Side-chain changes in a minibinder against a MaoC-like domain-containing protein

The target is a bacterial MaoC-like domain-containing protein.

Target sequence: MSALPDWNVGDELEERTPPPVDRDQLRLYAEASGDPNPIHLSDESAAAAGLPGVIAHGMLTVATMGLLFSPYLEHGHVKTFRSRFSGMVFLGDRLRVGGRVTGVERIIEGRLRTFEVYARRDGDTVASGEVEFLVPEGPAGTPP

Starting binder sequence: GEEEELIMALVRAPDGETATVILVDGSVSNPARFPARRDPDDPNVYKGEDFTVTFHDENEVTLKITRPLRPRR

Predicted starting complex, target first:
């Protein structure tokens, strides 16, 4: 998407439904993060730890809420991303990720848009957060 | 992916000394990593060049970005 919406407090973001959690995602995240804990990779290790199945990393679950802002990155950037995870996500789970505008204000750097965001599995929230997205205003930005 | 996707993952190293912000923007084979070191004055705070990560507890984290994160050229 190339255009920035006219967000008003109460507006909802289009809900995202990423593909179900799969082993390739978990292996990639383990490699990228350096987290070797086998409860994210091995059925045997998850079972030995008393889990009903392989679980996603908590921080991966939180990170999926960032997907809501991918369409707008040509217009601004995330300034603050506060998040909490509150439920396990298992291999094969499909998340619904959404958010709602809770603030629109002008600050020195530009327009600040505040969102509450969530990730849910079957209607149960497994991660939530608050995002401030900054849209700079003024002369064109510094060249890269 | 075929789409421009952005995942901003926040990882604290097991030794507690460093943290990393990981950006994956459609290229799963070459993620961008932005390191941070633990603040000597607050063990829950990790400071990188243009950002701060605060681990409030094992389930809650805040990332504050002061300038857009850019992969090294």
């Amino acid at each position: 998407m190339s255009a920035l919406p006219d967000w008003n407090v109460g507006d909802e973001l289009e809900e995202r439904t990423p593909p179900p959690v799969d082993r390739d995602q978990l292996r990639l995240y383990a490699e990228a993060s350096g987290d070797p804990n086998p409860i994210h990779l091995s059925d045997e290790s998850a079972a030995a730890a008393g889990l009903p199945g392989v679980i996603a990393h908590g921080m991966l679950t939180v990170a999926t809420m960032g997907l809501l802002f991918s369409p707008y990155l040509e217009h601004g950037h995330v300034k603050t991303f506060r998040s909490r995870f509150s439920g396990m996500v298992f291999l094969g789970d499909r998340l619904r990720v959404g958010g709602r505008v809770t603030g629109v204000e002008r600050i020195i750097e530009g327009r600040l848009r505040t969102f509450e965001v969530y990730a849910r599995r079957d209607g149960d929230t497994v991660a939530s957060g608050e995002v401030e997205f900054l849209v700079p205003e003024g002369p064109a930005g510094t060249p890269p | 992916g075929e789409e421009e996707e952005l995942i901003m993952a926040l990882v604290r190293a097991p030794d507690g000394e460093t943290a990393t912000v990981i950006l994956v923007d459609g290229s799963v084979s070459n993620p961008a990593r932005f390191p941070a070191r633990r603040d000597p004055d607050d063990p829950n705070v990790y400071k990188g060049e243009d950002f701060t990560v605060t681990f409030h507890d094992e389930n809650e984290v805040t990332l504050k970005i002061t300038r857009p994160l850019r992969p090294r050229r």

All structures and outcomes described here are computed, and none has been measured in an experiment.

The first mutant is Leu63Asn. Binder Leu63, in strand 6, pairs through its backbone with target Phe81. The mutant ranks level with the starting design, which remains the running best. Asn63 keeps the pairing, probably because it depends on the main chain alone.

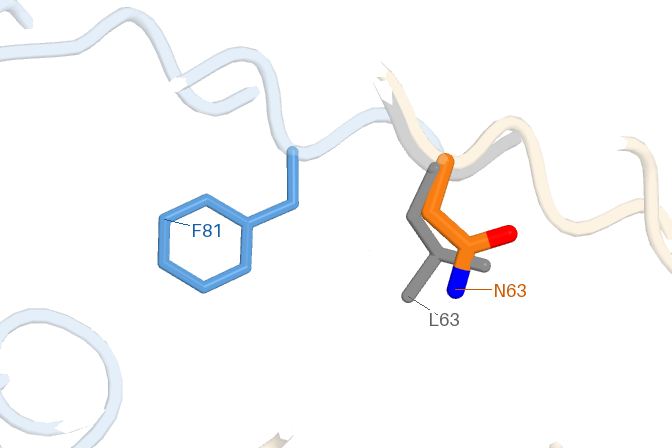
Leu63Asn beside target Phe81, with the old side chain in gray, the new one in orange and the target in blue. Throughout, dashed lines are the polar contacts of just the one model drawn; the discussion ignores those that don't recur across predictions.

Glu4Gln + Glu5Ser alters the binder's N-terminal loop, where Glu4 grazes target Ser70 and Glu5 rests on target Leu67. Predicted affinity holds steady, and the changes are dropped. Gln4 brushes target Ser70 and Leu73, and Ser5 only skims Leu67 and Ser70, suggesting that neither acid is essential.

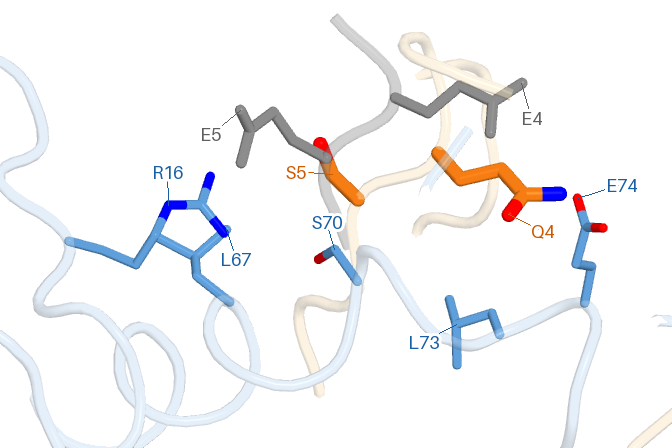
Glu4Gln + Glu5Ser with target Leu67, Ser70 and Leu73.

In Val11Ser + Ile65Ala, the binder's Val11 (strand 1) starts against target Ser33, while its Ile65 (strand 6) both packs and pairs with target Lys79. The modelled interface is comparable, so the starting design stays. Ser11 adds a hydrogen bond to the Ser33 backbone, and Ala65 retains only the backbone pairing. The gain and loss may cancel, or both may be minor.

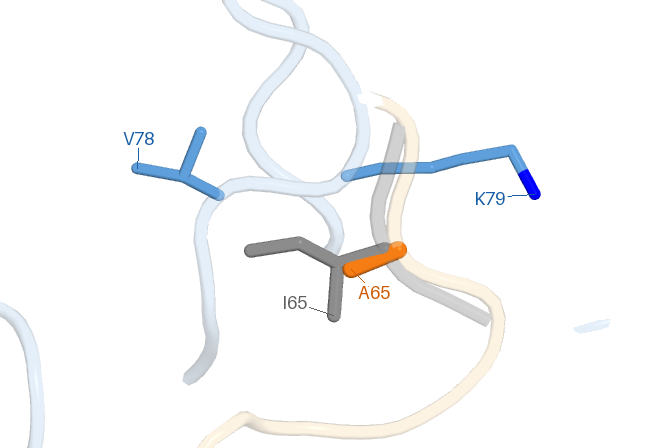
Ile65Ala with target Val78 and Lys79.

Glu3Met + Ile22Val replaces a binder loop residue with no stable target contact and a strand 2 residue lying on target Ala32 and Ser33. The ranking hardly moves, and neither change is kept. Met3 just reaches target Ser70 and the shorter Val22 only grazes Ala32, with no evident net cost.

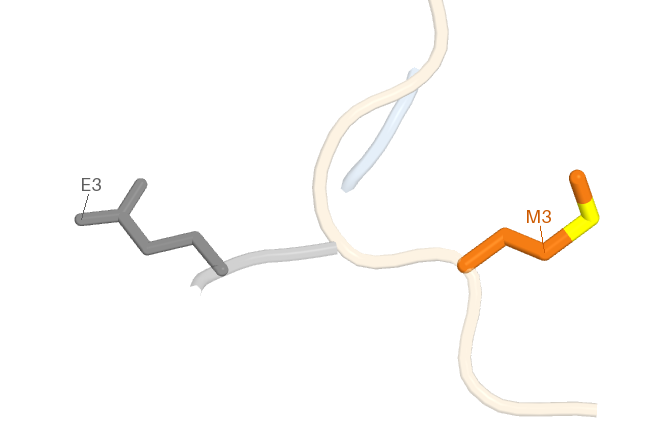
Glu3Met, with the previous binder superimposed on the new pose.

Val28Phe changes a binder loop residue that touches the target's Leu28. The modelled interaction gets stronger, and this mutant becomes the running best. Phe28 reaches target Gln25, Leu28 and Leu60, so the ring probably buries a largely nonpolar patch that valine is too small to cover.

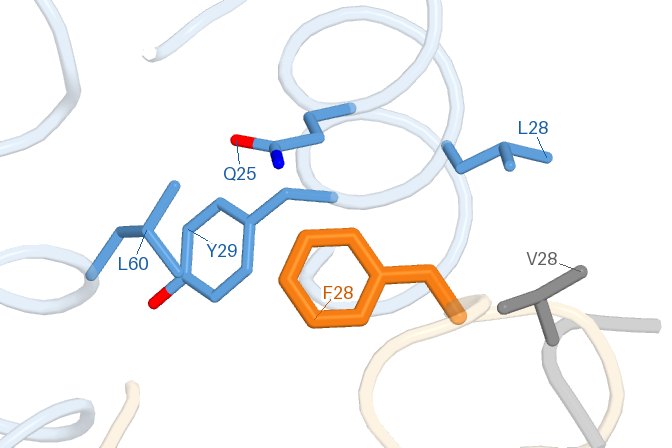
Val28Phe among target Gln25, Leu28, Tyr29 and Leu60.

Next comes Glu5Ile + Met8Ile. In the running best, binder Glu5 touches target Leu67 and forms a salt bridge with Arg16, while Met8, in strand 1, contacts target Val78 and Phe81. Predicted affinity is about the same, and the pair is set aside. Ile5 keeps Leu67 and Ile8 keeps Phe81, so the salt bridge and the Val78 contact appear dispensable.

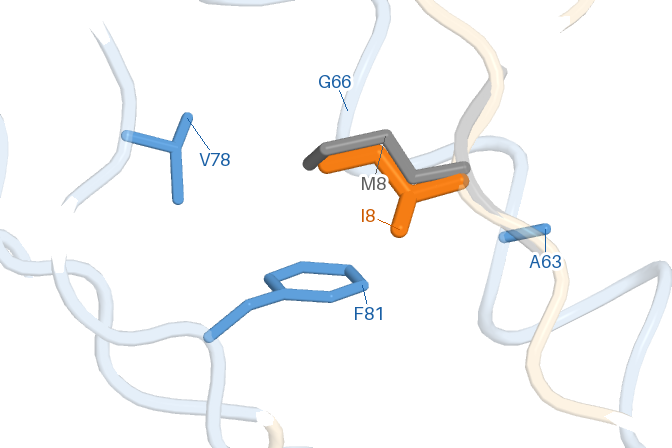
Met8Ile with target Ala63, Gly66, Val78 and Phe81.

Glu5Met + Glu60Asp revisits binder Glu5 and shortens Glu60, a strand 6 residue that forms salt bridges with target Arg82 and Arg84 and lies along the latter. This mutant ties with the running best and is not adopted. Met5 touches Leu67 alone. Asp60 loses the packing but still bridges to the arginines, suggesting that either acid serves.

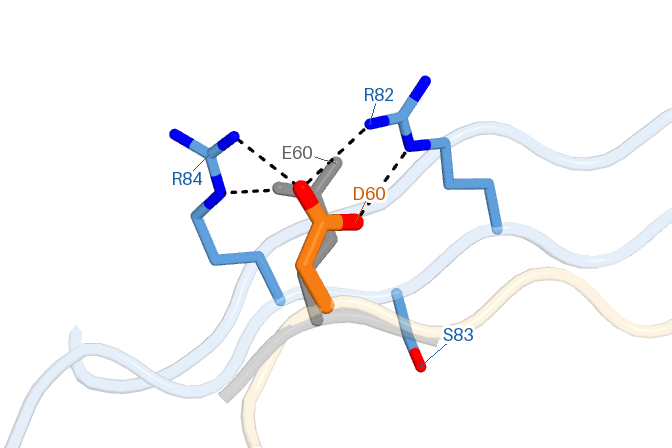
Glu60Asp with target Arg82, Ser83 and Arg84.

Phe28Leu removes the binder ring that covers target Gln25, Leu28 and Leu60. The modelled interaction is similar in strength, and phenylalanine stays. The new leucine meets target Gln25, Leu28 and Tyr29, which implies that nonpolar bulk matters more here than aromaticity.

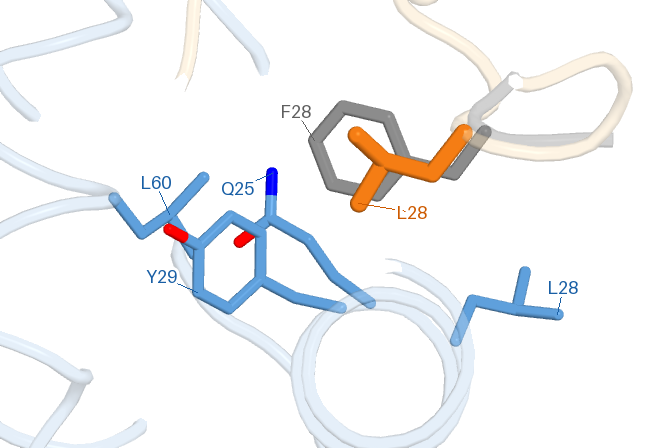
Phe28Leu among target Gln25, Leu28, Tyr29 and Leu60.

Leu10Phe + Glu60Asp enlarges a binder strand 1 residue that scarcely reaches target Met59, and again shortens the acid facing target Arg82 and Arg84. The rank is essentially unchanged, as is the running best. Phe10 settles against target Phe81 and Asp60 holds the salt bridges, but the added aromatic contact brings no evident net benefit.

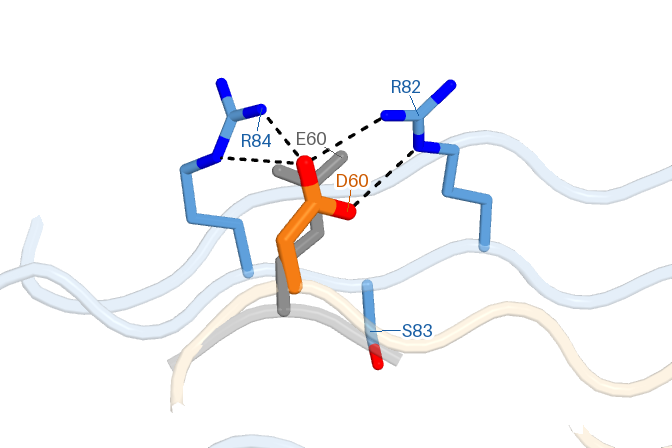
Glu60Asp facing target Arg82, Ser83 and Arg84.

Leu10Ile + Ile22Leu exchanges isomers at binder position 10, which grazes target Met59, and position 22, which rests on target Ala32 and Ser33. Predicted affinity rises, and both changes enter the running best. The new residues touch the same partners as the old, so the contacts do not explain the gain, and neither change can be credited alone.

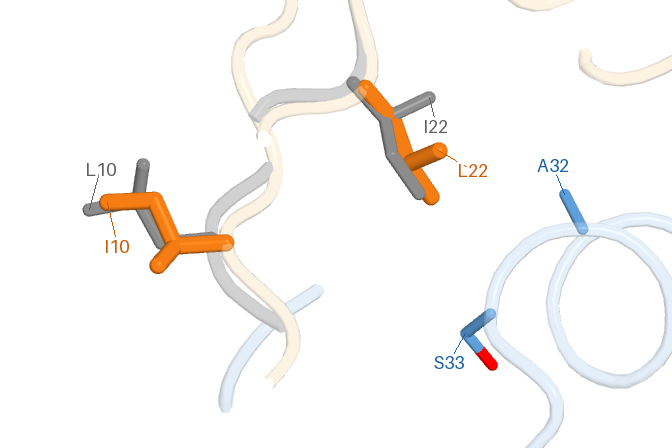
Leu10Ile + Ile22Leu with target Ala32 and Ser33.

Before Phe28Ser + Ile65Ala, binder Phe28 sits against target Gln25, Leu28, Tyr29 and Leu60, and Ile65 pairs with the target's Lys79 backbone. The modelled interface deteriorates, and the mutant is discarded. Ser28 has no lasting target contact, whereas Ala65 keeps its pairing. Since Ile65Ala was tolerated in an earlier mutant, uncovering the nonpolar patch is the likelier cause.

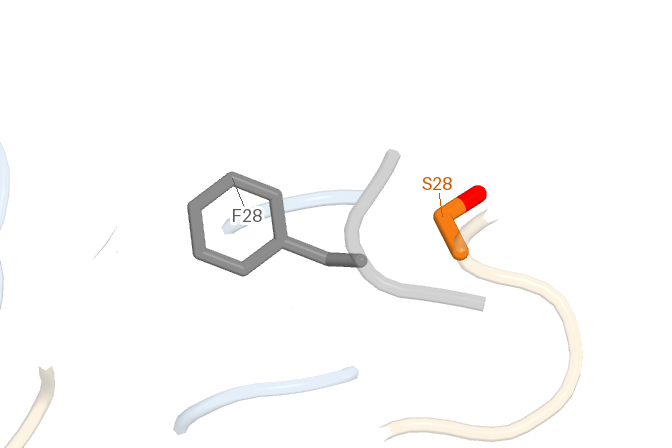
Phe28Ser, with the previous binder superimposed on the new pose.

Glu4Tyr + Glu60Asp changes the binder loop residue brushing target Ser70 and Leu73, along with the partner of target Arg82 and Arg84. Little happens to predicted affinity, and the running best stands. Tyr4 stays peripheral despite its size, and Asp60 again preserves the salt bridges.

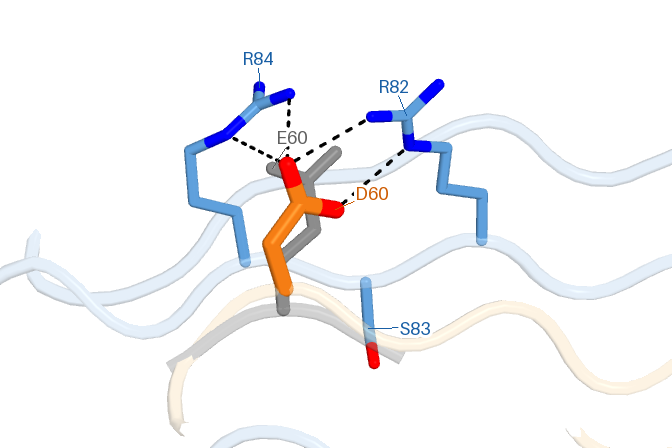
Glu60Asp near target Arg82, Ser83 and Arg84.

In Ile7Leu + Val24Ala, binder Ile7 (strand 1) starts on the target helix at Ala63 and Leu67, while Val24 (strand 2) has no consistent target contact. The mutant ranks higher and takes over as the running best. Leu7 keeps the same partners, and Ala24 remains off the interface. Nearby, binder Met8 gains a backbone hydrogen bond with target Ala63, Ala9 meets target Met59 and Ile10 meets target Phe81, although some packing elsewhere is lost. Strand 1 may be better seated, through either change or both.

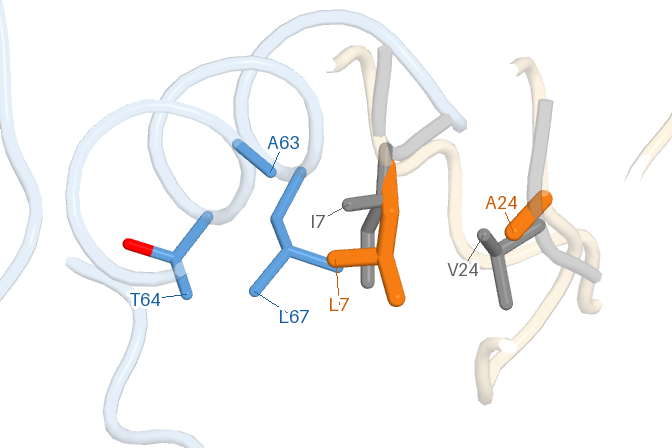
Ile7Leu + Val24Ala with target Ala63, Thr64 and Leu67.

Glu4Asn + Leu6Phe changes binder residues whose backbones hydrogen-bond to target Ser70. Leu6, in strand 1, also bonds to the target's Leu67 backbone and touches Gly66 and Leu73. The modelled interaction is no stronger or weaker, so the pair is left out. The hydrogen bonds survive, as expected of main-chain contacts. Phe6 adds packing against Ser70, while binder Ile10 loses target Phe81.

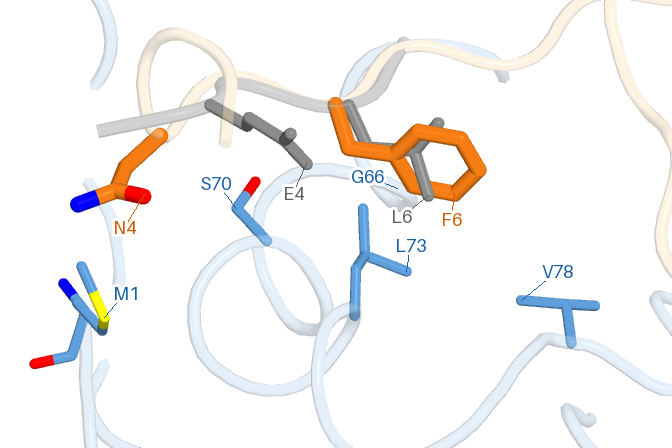
Glu4Asn + Leu6Phe with target Gly66, Ser70, Leu73 and Val78.

Phe28Arg + Glu60Asp replaces the binder ring, now against target Tyr29, Ala32, Leu60 and Ala63, and the acid bridging to target Arg82 and Arg84. Predicted affinity falls sharply, and the running best is retained. Arg28 finds no stable contact, Asp60 bridges only to Arg82, and the recent gains at binder positions 8 to 10 disappear. Earlier mutants tolerated Glu60Asp, so the probable cause is a charged side chain at a nonpolar patch.

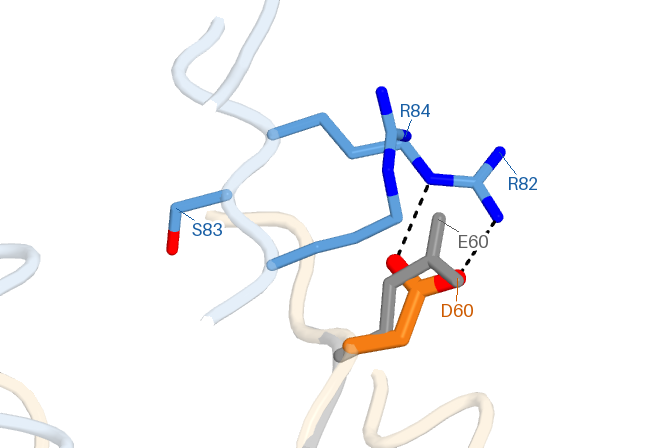
Glu60Asp alongside target Arg82, Ser83 and Arg84.

Glu4Arg + Thr62Val alters binder Glu4, whose backbone bonds to target Ser70, and Thr62, which lies against target Arg82 from strand 6. The ranking is much the same, and neither change is carried forward. Arg4 keeps the bond and reaches target Leu73, while Val62 still touches Arg82. Neither the charge at position 4 nor the hydroxyl at 62 seems important.

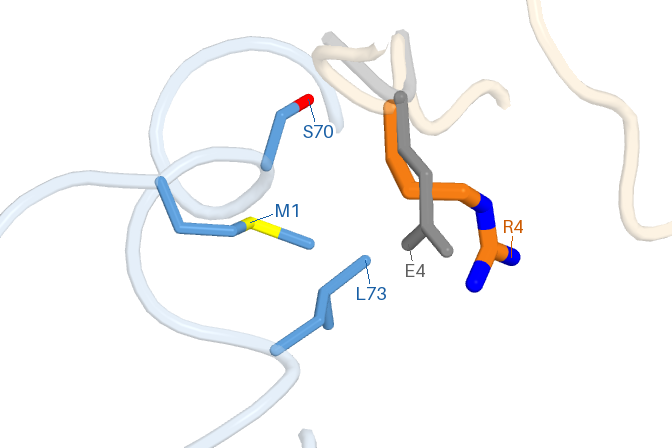
Glu4Arg with target Met1, Ser70 and Leu73.

The best design overall carries Ile7Leu + Leu10Ile + Ile22Leu + Val24Ala + Val28Phe. It ranks far higher than the starting design, and its interface is predicted with confidence.

Final binder sequence: GEEEELLMAIVRAPDGETATVLLADGSFSNPARFPARRDPDDPNVYKGEDFTVTFHDENEVTLKITRPLRPRR

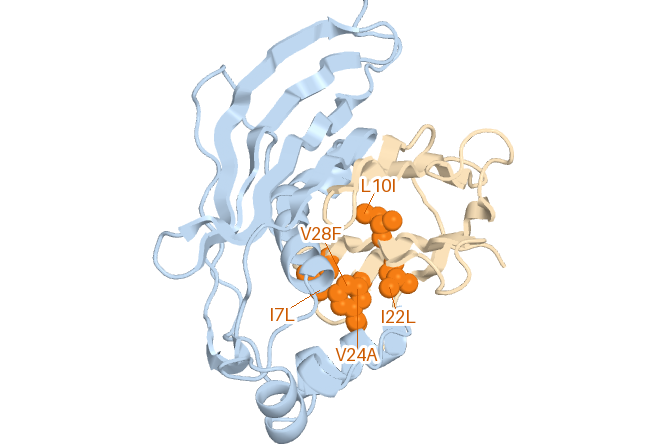
The final complex, with the target in pale blue, the binder in pale orange and side chains that differ from the start as orange spheres.

Against this target, the predictions most clearly favor a large nonpolar side chain at binder position 28, facing the patch around target Tyr29 and Leu60. Phenylalanine and leucine perform alike, and valine does less well. Serine and especially arginine are best avoided there, although each was tried alongside another change.

The favored design also lays nonpolar residues at binder positions 6 to 10 across target Met59, Ala63, Leu67, Leu73 and Phe81, with Leu22 on target Ala32. Leu7 with Ala24, and Ile10 with Leu22, are supported only as pairs. Mutants with phenylalanine at position 6 or 10 show no predicted advantage.

Binder positions 59, 61, 63 and 65 pair with the target strand from Phe85 to Lys79 through the backbone, and the substitutions tried at 63 and 65 preserve that pairing. Acids at binder positions 57 and 60 complement target Arg84 and Arg82, with glutamate or aspartate serving at 60, though removing these charges is untested. Binder positions 3 to 5 accept varied side chains with little predicted effect.